The target is a SiaC family regulatory phosphoprotein domain-containing protein from Bacteroidota.

Target sequence: MGYLKIDATEDSPEVLLDADLSIFQIMGNSTPEDVNQVYKPIIDWLETDGSHLDHCQCKLFFRYLSSSSHHMVFNMLRKLNSMHNRGRKLTIEWAYENIDDDMLRLGLDFSSILEIPFEFSPRN
Starting binder sequence: PPSKEERLEKKLKVIYRLLKFLIENAGDEGPSEEIREERKFYLEVIAYIIEQEFEDEEEERRRRRRRR

A model of the two together, with the target as the first chain:
């Protein structure tokens, strides 16, 4: 059974993962004191209970990302990219606030580095 | 679809931008933990891009060796 739900806090995003329903959603702020407490459960899920995730548009919407969150998000994206390259039908929806040029640039950088397809979704 | 050259050009532009940030901040005394993590992230991205290109080059060398 591939389900993981973590409620958002002021400093950490909401996480909703369900491999059976093809749901992968992370939304909110990511400025935690310990990024491993936020991202390790997600990466572990992808390697274990969620390893059968397929036919999924993975939705990411970060309003803020600390520097340590950047490399953890990159590590998570590399895992999804590896799954895509091994045959899974996965895509990334990179949502960003319309005025956040830095977040858009980050997503564009990731998209140019990785093979997994990105779709960009501006938000008001 | 983008050509190999177009993909490489985009990757090189990313590397160049990240290296510029690292050079402009070189010699910063007593950087915060956030700045240290940012530098680590930039280095990880650069290393990843380079490693992928080395893997592609090794595959190309194997193909050329088979033709001889």
């Amino acid at each position: 059974m591939g389900y993981l739900k973590i409620d958002a806090t002021e400093d950490s995003p909401e996480v909703l993962l369900d491999a059976d329903l093809s749901i992968f959603q992370i939304m909110g702020n990511s400025t935690p004191e310990d990024v491993n407490q936020v991202y390790k459960p997600i990466i572990d899920w992808l390697e274990t209970d969620g390893s059968h995730l397929d036919h999924c548009q993975c939705k990411l919407f970060f309003r803020y990302l600390s520097s340590s969150s950047h490399h953890m998000v990159f590590n998570m994206l590399r895992k999804l990219n590896s799954m895509h390259n091994r045959g899974r039908k996965l895509t990334i929806e990179w949502a960003y606030e319309n005025i956040d040029d830095d977040m858009l640039r980050l997503g564009l950088d990731f998209s140019s580095i990785l093979e997994i397809p990105f779709e960009f979704s501006p938000r008001n | 679809p983008p050509s190999k050259e177009e993909r490489l050009e985009k990757k090189l532009k990313v590397i160049y931008r990240l290296l510029k940030f690292l050079i402009e901040n070189a010699g910063d005394e007593g950087p915060s933990e956030e700045i240290r993590e940012e530098r680590k992230f930039y280095l990880e991205v650069i290393a990843y891009i380079i490693e992928q290109e080395f893997e592609d080059e090794e595959e190309e060398r194997r193909r050329r060796r088979r033709r001889r």

The structures here were computed and so was every effect, each by comparing how a structure prediction model scored the interface before and after a change; nothing was measured.

The first step made one substitution, K11V, in helix 1 of the binder. In the parent, meaning the best design so far, Lys11 made only light contact with the target's Ser112 and Ile113. The predicted effect was negative, and the parent was kept. The model could not place Val11 against the target with confidence. Valine is shorter than lysine and carries no charge, so it may simply have offered less at this edge, though the contacts do not settle the matter.

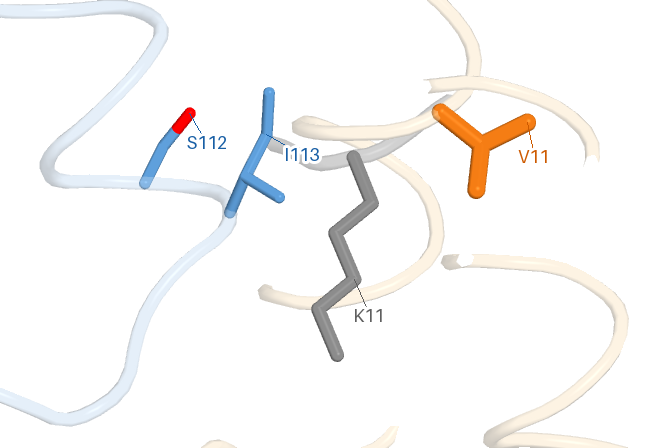
K11V near the target's Ser112 and Ile113, laid onto the earlier design's pose, with the old side chain in gray, the new one in orange and the target's residues in blue. These views use one predicted model apiece and draw its polar contacts as dashes; some don't hold up in repeat predictions, and the text doesn't count them.

Next came E38M, in helix 2. The binder's Glu38 had grazed the target's Ser67 and done little else. The predicted effect was strongly positive, and the E38M design became the parent. Met38 rested against both Ser67 and His70 of the target. The likely reason is that a long, uncharged, hydrophobic side chain suited this surface better than a carboxylate, which had found no partner of opposite charge there.

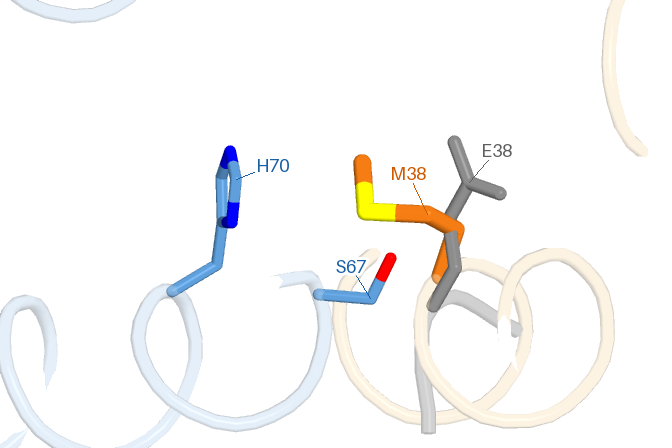
E38M beside the target's Ser67 and His70.

The third step, F41R, changed a residue in the middle of helix 2. Phe41 of the binder touched five target residues: His70, His71, Phe74, Leu106 and Phe110. With arginine in its place the predicted effect was strongly negative, and the parent stayed as it was. The interface was no longer predicted with confidence, so no new contacts can be relied on. A plausible reason is that a charged side chain was a poor replacement for an aromatic ring in a largely hydrophobic and aromatic setting.

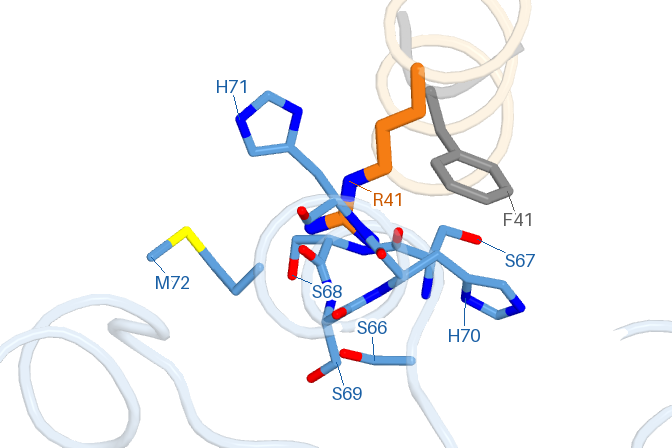
F41R near the target's Ser67, His70 and His71, laid onto the earlier design's pose.

V14L followed, in helix 1, where the binder's Val14 lay against the target's Asp109. The predicted effect was neutral, and the parent was retained. Leu14 kept the Asp109 contact, while the binder's Lys11 settled against Ile113. The extra carbon in leucine seems to have brought no useful new contact of its own.

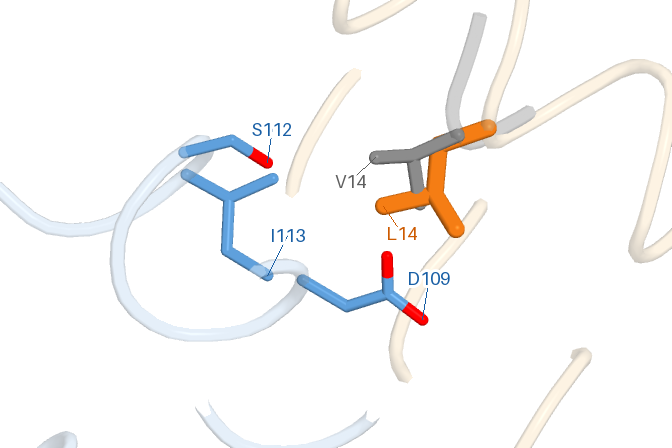
V14L beside the target's Asp109, Ser112 and Ile113.

E34A then tested the start of the contact region on helix 2. Glu34 met the target through its own backbone, which hydrogen-bonded to Ser67. The predicted effect was again neutral, and the substitution was not carried forward. Ala34 kept the backbone hydrogen bond, Lys11 gained a contact with Ile113, and the binder's Tyr48 lost its own contact with that residue. Since the bond did not depend on the side chain, removing the carboxylate probably cost little.

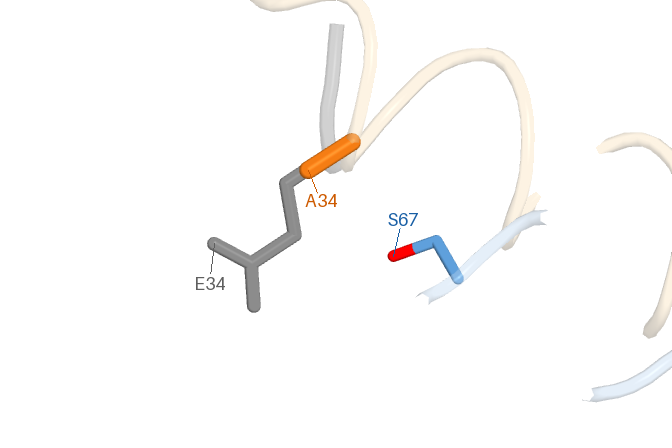
E34A beside the target's Ser67.

In R17K, a helix 1 arginine gave way to another positively charged residue. The binder's Arg17 formed a salt bridge with the target's Asp109, although it also sat close to Arg105, which has the same charge. The predicted effect was negative, and the parent held its place. Lys17 preserved the salt bridge, and the binder's Lys10 picked up a contact with Ser112. The listed contacts therefore do not explain the loss; they show only that keeping the charge was not enough.

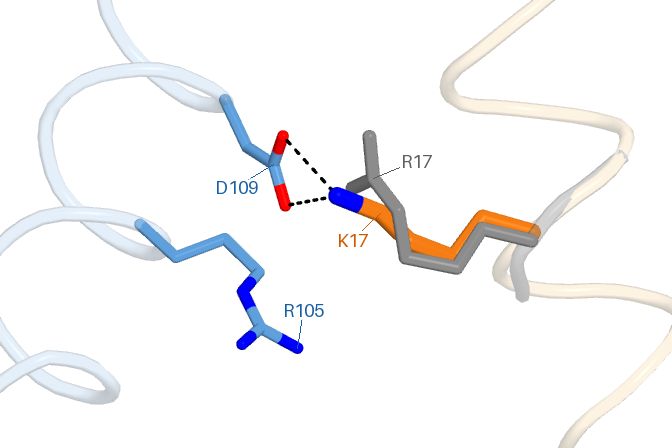
R17K beside the target's Arg105 and Asp109.

F41I returned to the central phenylalanine of helix 2, with its contacts to His70, His71, Phe74, Leu106 and Phe110. This time the replacement was hydrophobic, yet the predicted effect was strongly negative and the parent was unchanged. Ile41 had no reliably predicted placement on the target. Hydrophobicity alone was apparently insufficient, perhaps because isoleucine is smaller than phenylalanine and lacks its aromatic ring.

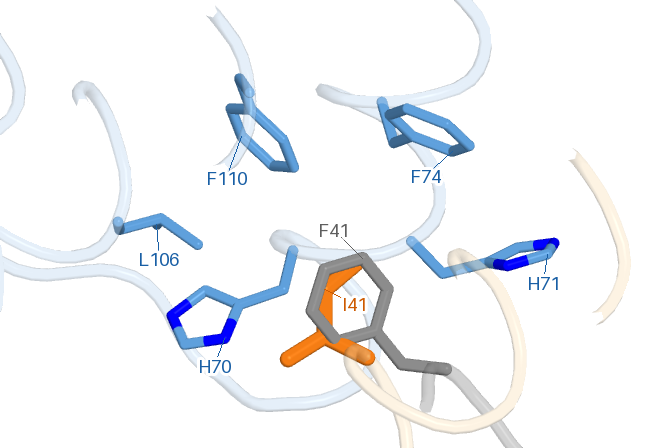
F41I among the target's His70, His71, Phe74, Leu106 and Phe110.

The next step combined two substitutions, V14P in helix 1 and E44D in helix 2. Val14 touched Asp109, while Glu44 of the binder contacted His71 and Phe74, hydrogen-bonded to His71 and formed a salt bridge with Arg78. The predicted effect was strongly negative, and neither change was kept. Confidence in the interface was lost at both positions. Proline commonly disrupts helices, and aspartate is shorter than glutamate, so either change could have done harm; the pair cannot be separated.

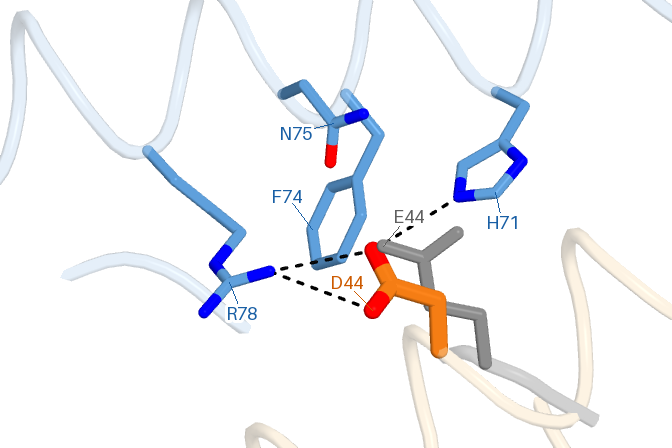
E44D near the target's His71, Phe74, Asn75 and Arg78.

Y48D altered another aromatic residue of helix 2. The binder's Tyr48 lay against Phe74, Arg78, Ile113 and Leu114 of the target. The predicted effect was strongly negative, and the parent remained in place. Asp48 had no dependable pose. Losing a large aromatic side chain, with a small charged one in its stead, probably left the hydrophobic residues here without a suitable partner, even with Arg78 nearby.

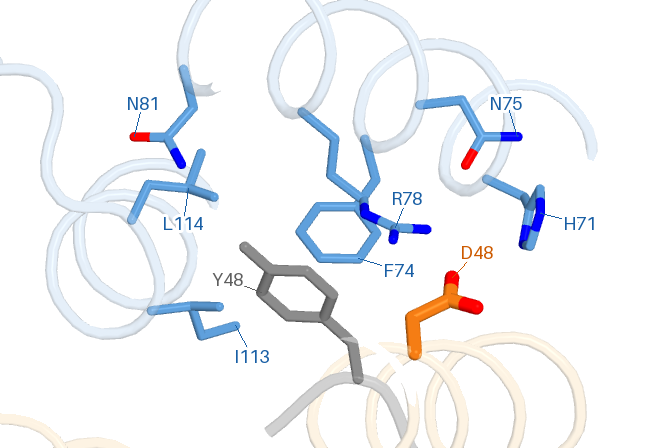
Y48D near target residues including Phe74, Arg78, Ile113 and Leu114.

E34R put a long, positively charged side chain where the parent had Glu34, whose backbone was hydrogen-bonded to the target's Ser67. The predicted effect was neutral, so the parent did not change. Arg34 kept only a slight contact with Ser67, and the backbone bond was no longer listed. Elsewhere, Lys11 met Ile113 and Arg17 came against Arg105. These gains may have offset the weaker contact, but the prediction does not show that directly.

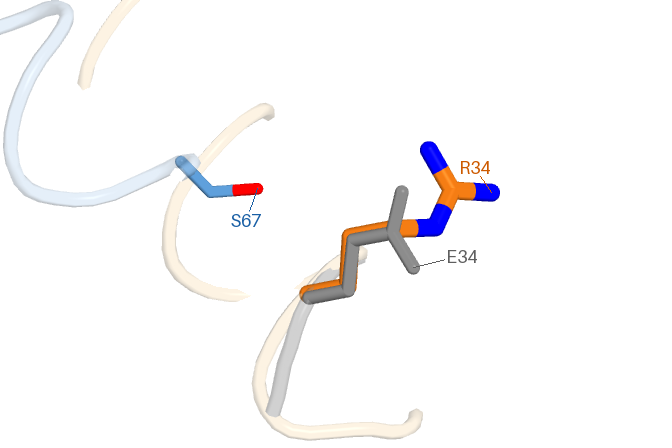
E34R beside the target's Ser67.

F41S replaced the phenylalanine that reached His70, His71, Phe74, Leu106 and Phe110 with a small polar residue. The predicted effect was strongly negative, and the parent stood. Ser41 gave no trustworthy interface. Serine has neither the bulk nor the aromatic surface to replace what Phe41 had supplied, which is the likeliest explanation.

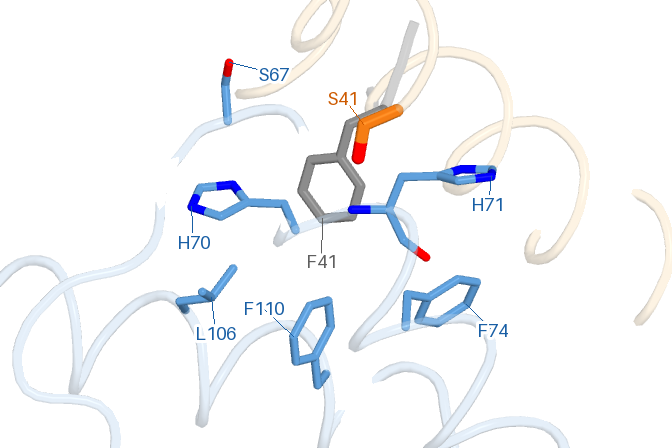
F41S near the target's Ser67, His70, His71, Phe74, Leu106 and Phe110.

Two substitutions then came together: K10P in helix 1 and F41L in helix 2. Lys10 had brushed the target's Ser112, and Phe41 had its usual broad set of contacts with His70, His71, Phe74, Leu106 and Phe110. The predicted effect was strongly negative, and both were dropped. Neither new residue was confidently placed. Leucine lacks the aromatic ring and proline may have disturbed helix 1, so the share of each is unknown.

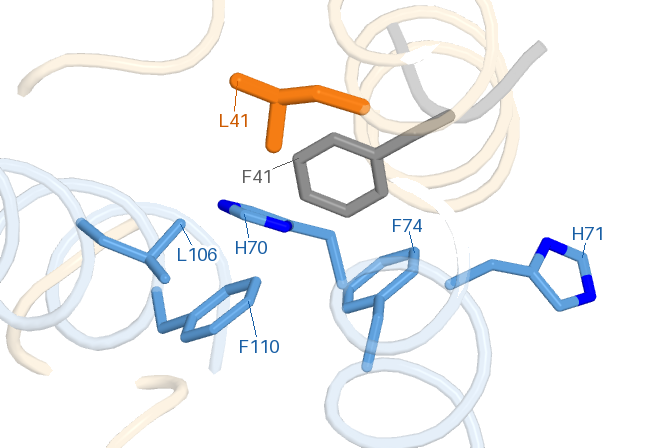
F41L among the target's His70, His71, Phe74, Leu106 and Phe110, laid onto the earlier design's pose.

V14I was paired with E59R. Val14, in helix 1, touched Asp109; Glu59, far along helix 2, had no steady contact with the target. The predicted effect was positive, and the double variant became the new parent. Ile14 kept Asp109 and added Ile113, whereas Arg59 still made no steady contact. The added hydrophobic contact is a reasonable explanation, but E59R was not tested separately, so the credit remains unassigned.

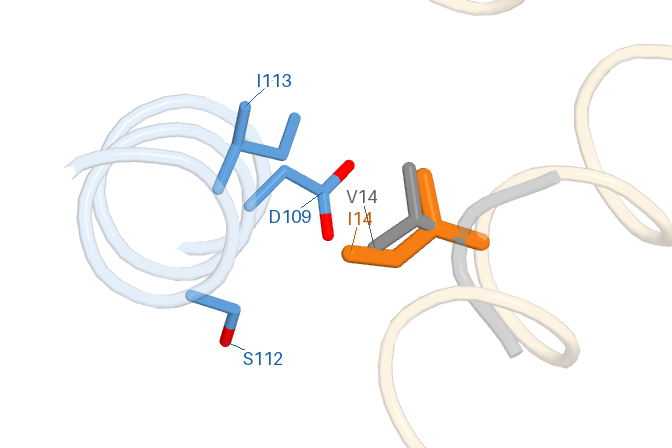
V14I beside the target's Asp109, Ser112 and Ile113.

R17M and Y48F were introduced together. In the parent, Arg17 held its salt bridge with Asp109 close to Arg105, and Tyr48 lay against Phe74, Arg78, Ile113 and Leu114. The predicted effect was strongly negative, and the parent was kept. Met17 had no steady target contact, while Phe48 retained all four of tyrosine's; the binder's Lys40 also gained His71. Loss of the salt bridge is a likely contributor, but loss of the tyrosine hydroxyl cannot be excluded.

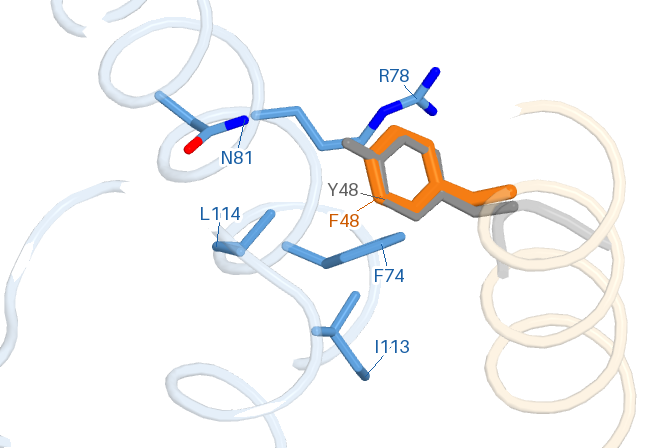
Y48F near the target's Phe74, Arg78, Asn81, Ile113 and Leu114.

R7K exchanged one positive charge for another near the start of helix 1, where Arg7 had no steady contact with the target. The predicted effect was neutral, and the parent was left alone. Lys7 made no steady contact either, which fits a conservative change away from the interface.

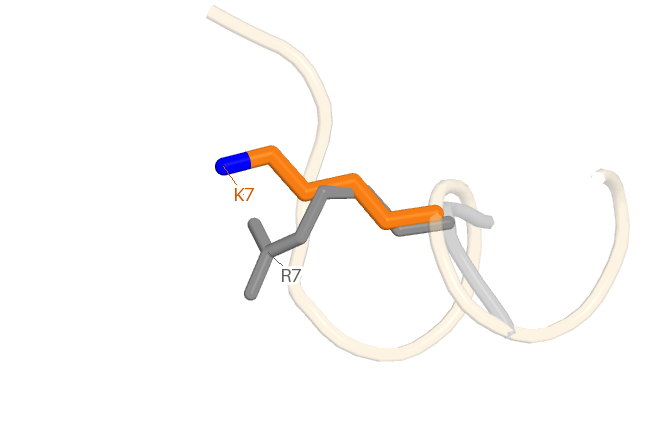
R7K, with no target residue close enough to be drawn.

L18Y placed an aromatic residue with a hydroxyl group in helix 1, next to Arg17. Leu18 had made no steady contact with the target. The predicted effect was positive, and the variant was adopted as the parent. Tyr18 hydrogen-bonded to the target's Asp109, and Lys40 gained a contact with His71. The new bond is the likeliest reason, since leucine's side chain cannot form one.

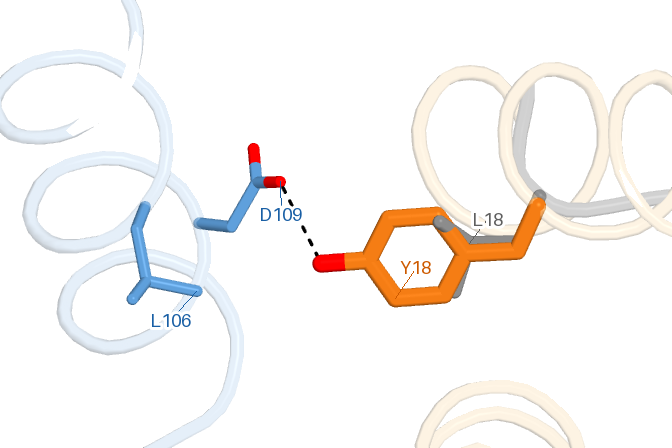
L18Y beside the target's Leu106 and Asp109.

That variant was the best design overall. It carries V14I, L18Y, E38M and E59R, and its predicted effect relative to the starting binder was strongly positive, with a confidently predicted interface.

Final binder sequence: PPSKEERLEKKLKIIYRYLKFLIENAGDEGPSEEIREMRKFYLEVIAYIIEQEFEDEERERRRRRRRR

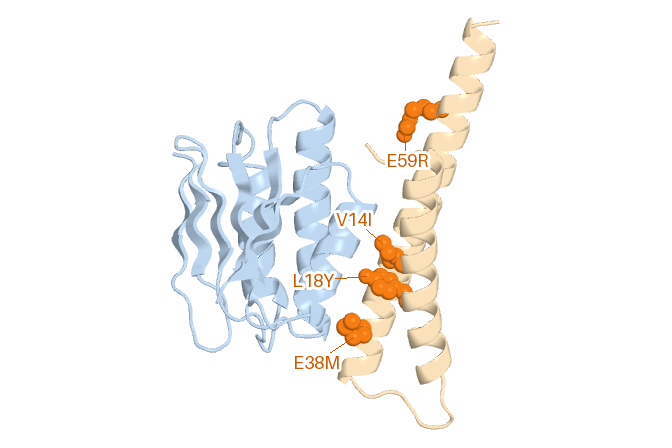
The whole final complex, with the target in pale blue, the binder in pale orange and the side chains that differ from the start as orange spheres.

What the predictions favor for this target is a hydrophobic, aromatic center on helix 2 with polar contacts along helix 1. Position 41 should stay phenylalanine, facing His70, Phe74, Leu106 and Phe110: arginine, isoleucine and serine each had a strongly negative predicted effect alone, as did leucine alongside K10P. Position 48 also wants a large aromatic side chain. Aspartate should be avoided there, while phenylalanine kept the contacts but was tried only with R17M. At position 38, methionine against Ser67 and His70 was clearly favored over glutamate.

On helix 1, Asp109 is the main polar anchor. Arginine is the best-supported choice at position 17, since lysine did worse despite keeping the salt bridge, and tyrosine at 18 adds a hydrogen bond. Isoleucine at 14 reaches Ile113 and is a sensible choice, though its benefit is not separated from that of E59R; leucine there was neutral. Lysine is preferable to valine at 11. Proline at 10 or 14 is best avoided as a precaution, because each was tested only in a pair, and the same doubt applies to shortening Glu44, which hydrogen-bonds to His71. Position 34 tolerated alanine and arginine, and position 7 tolerated lysine, so changes there promise little. Val45 and Ile49, which touch Phe74 and Ile113, were never varied, and their importance remains open.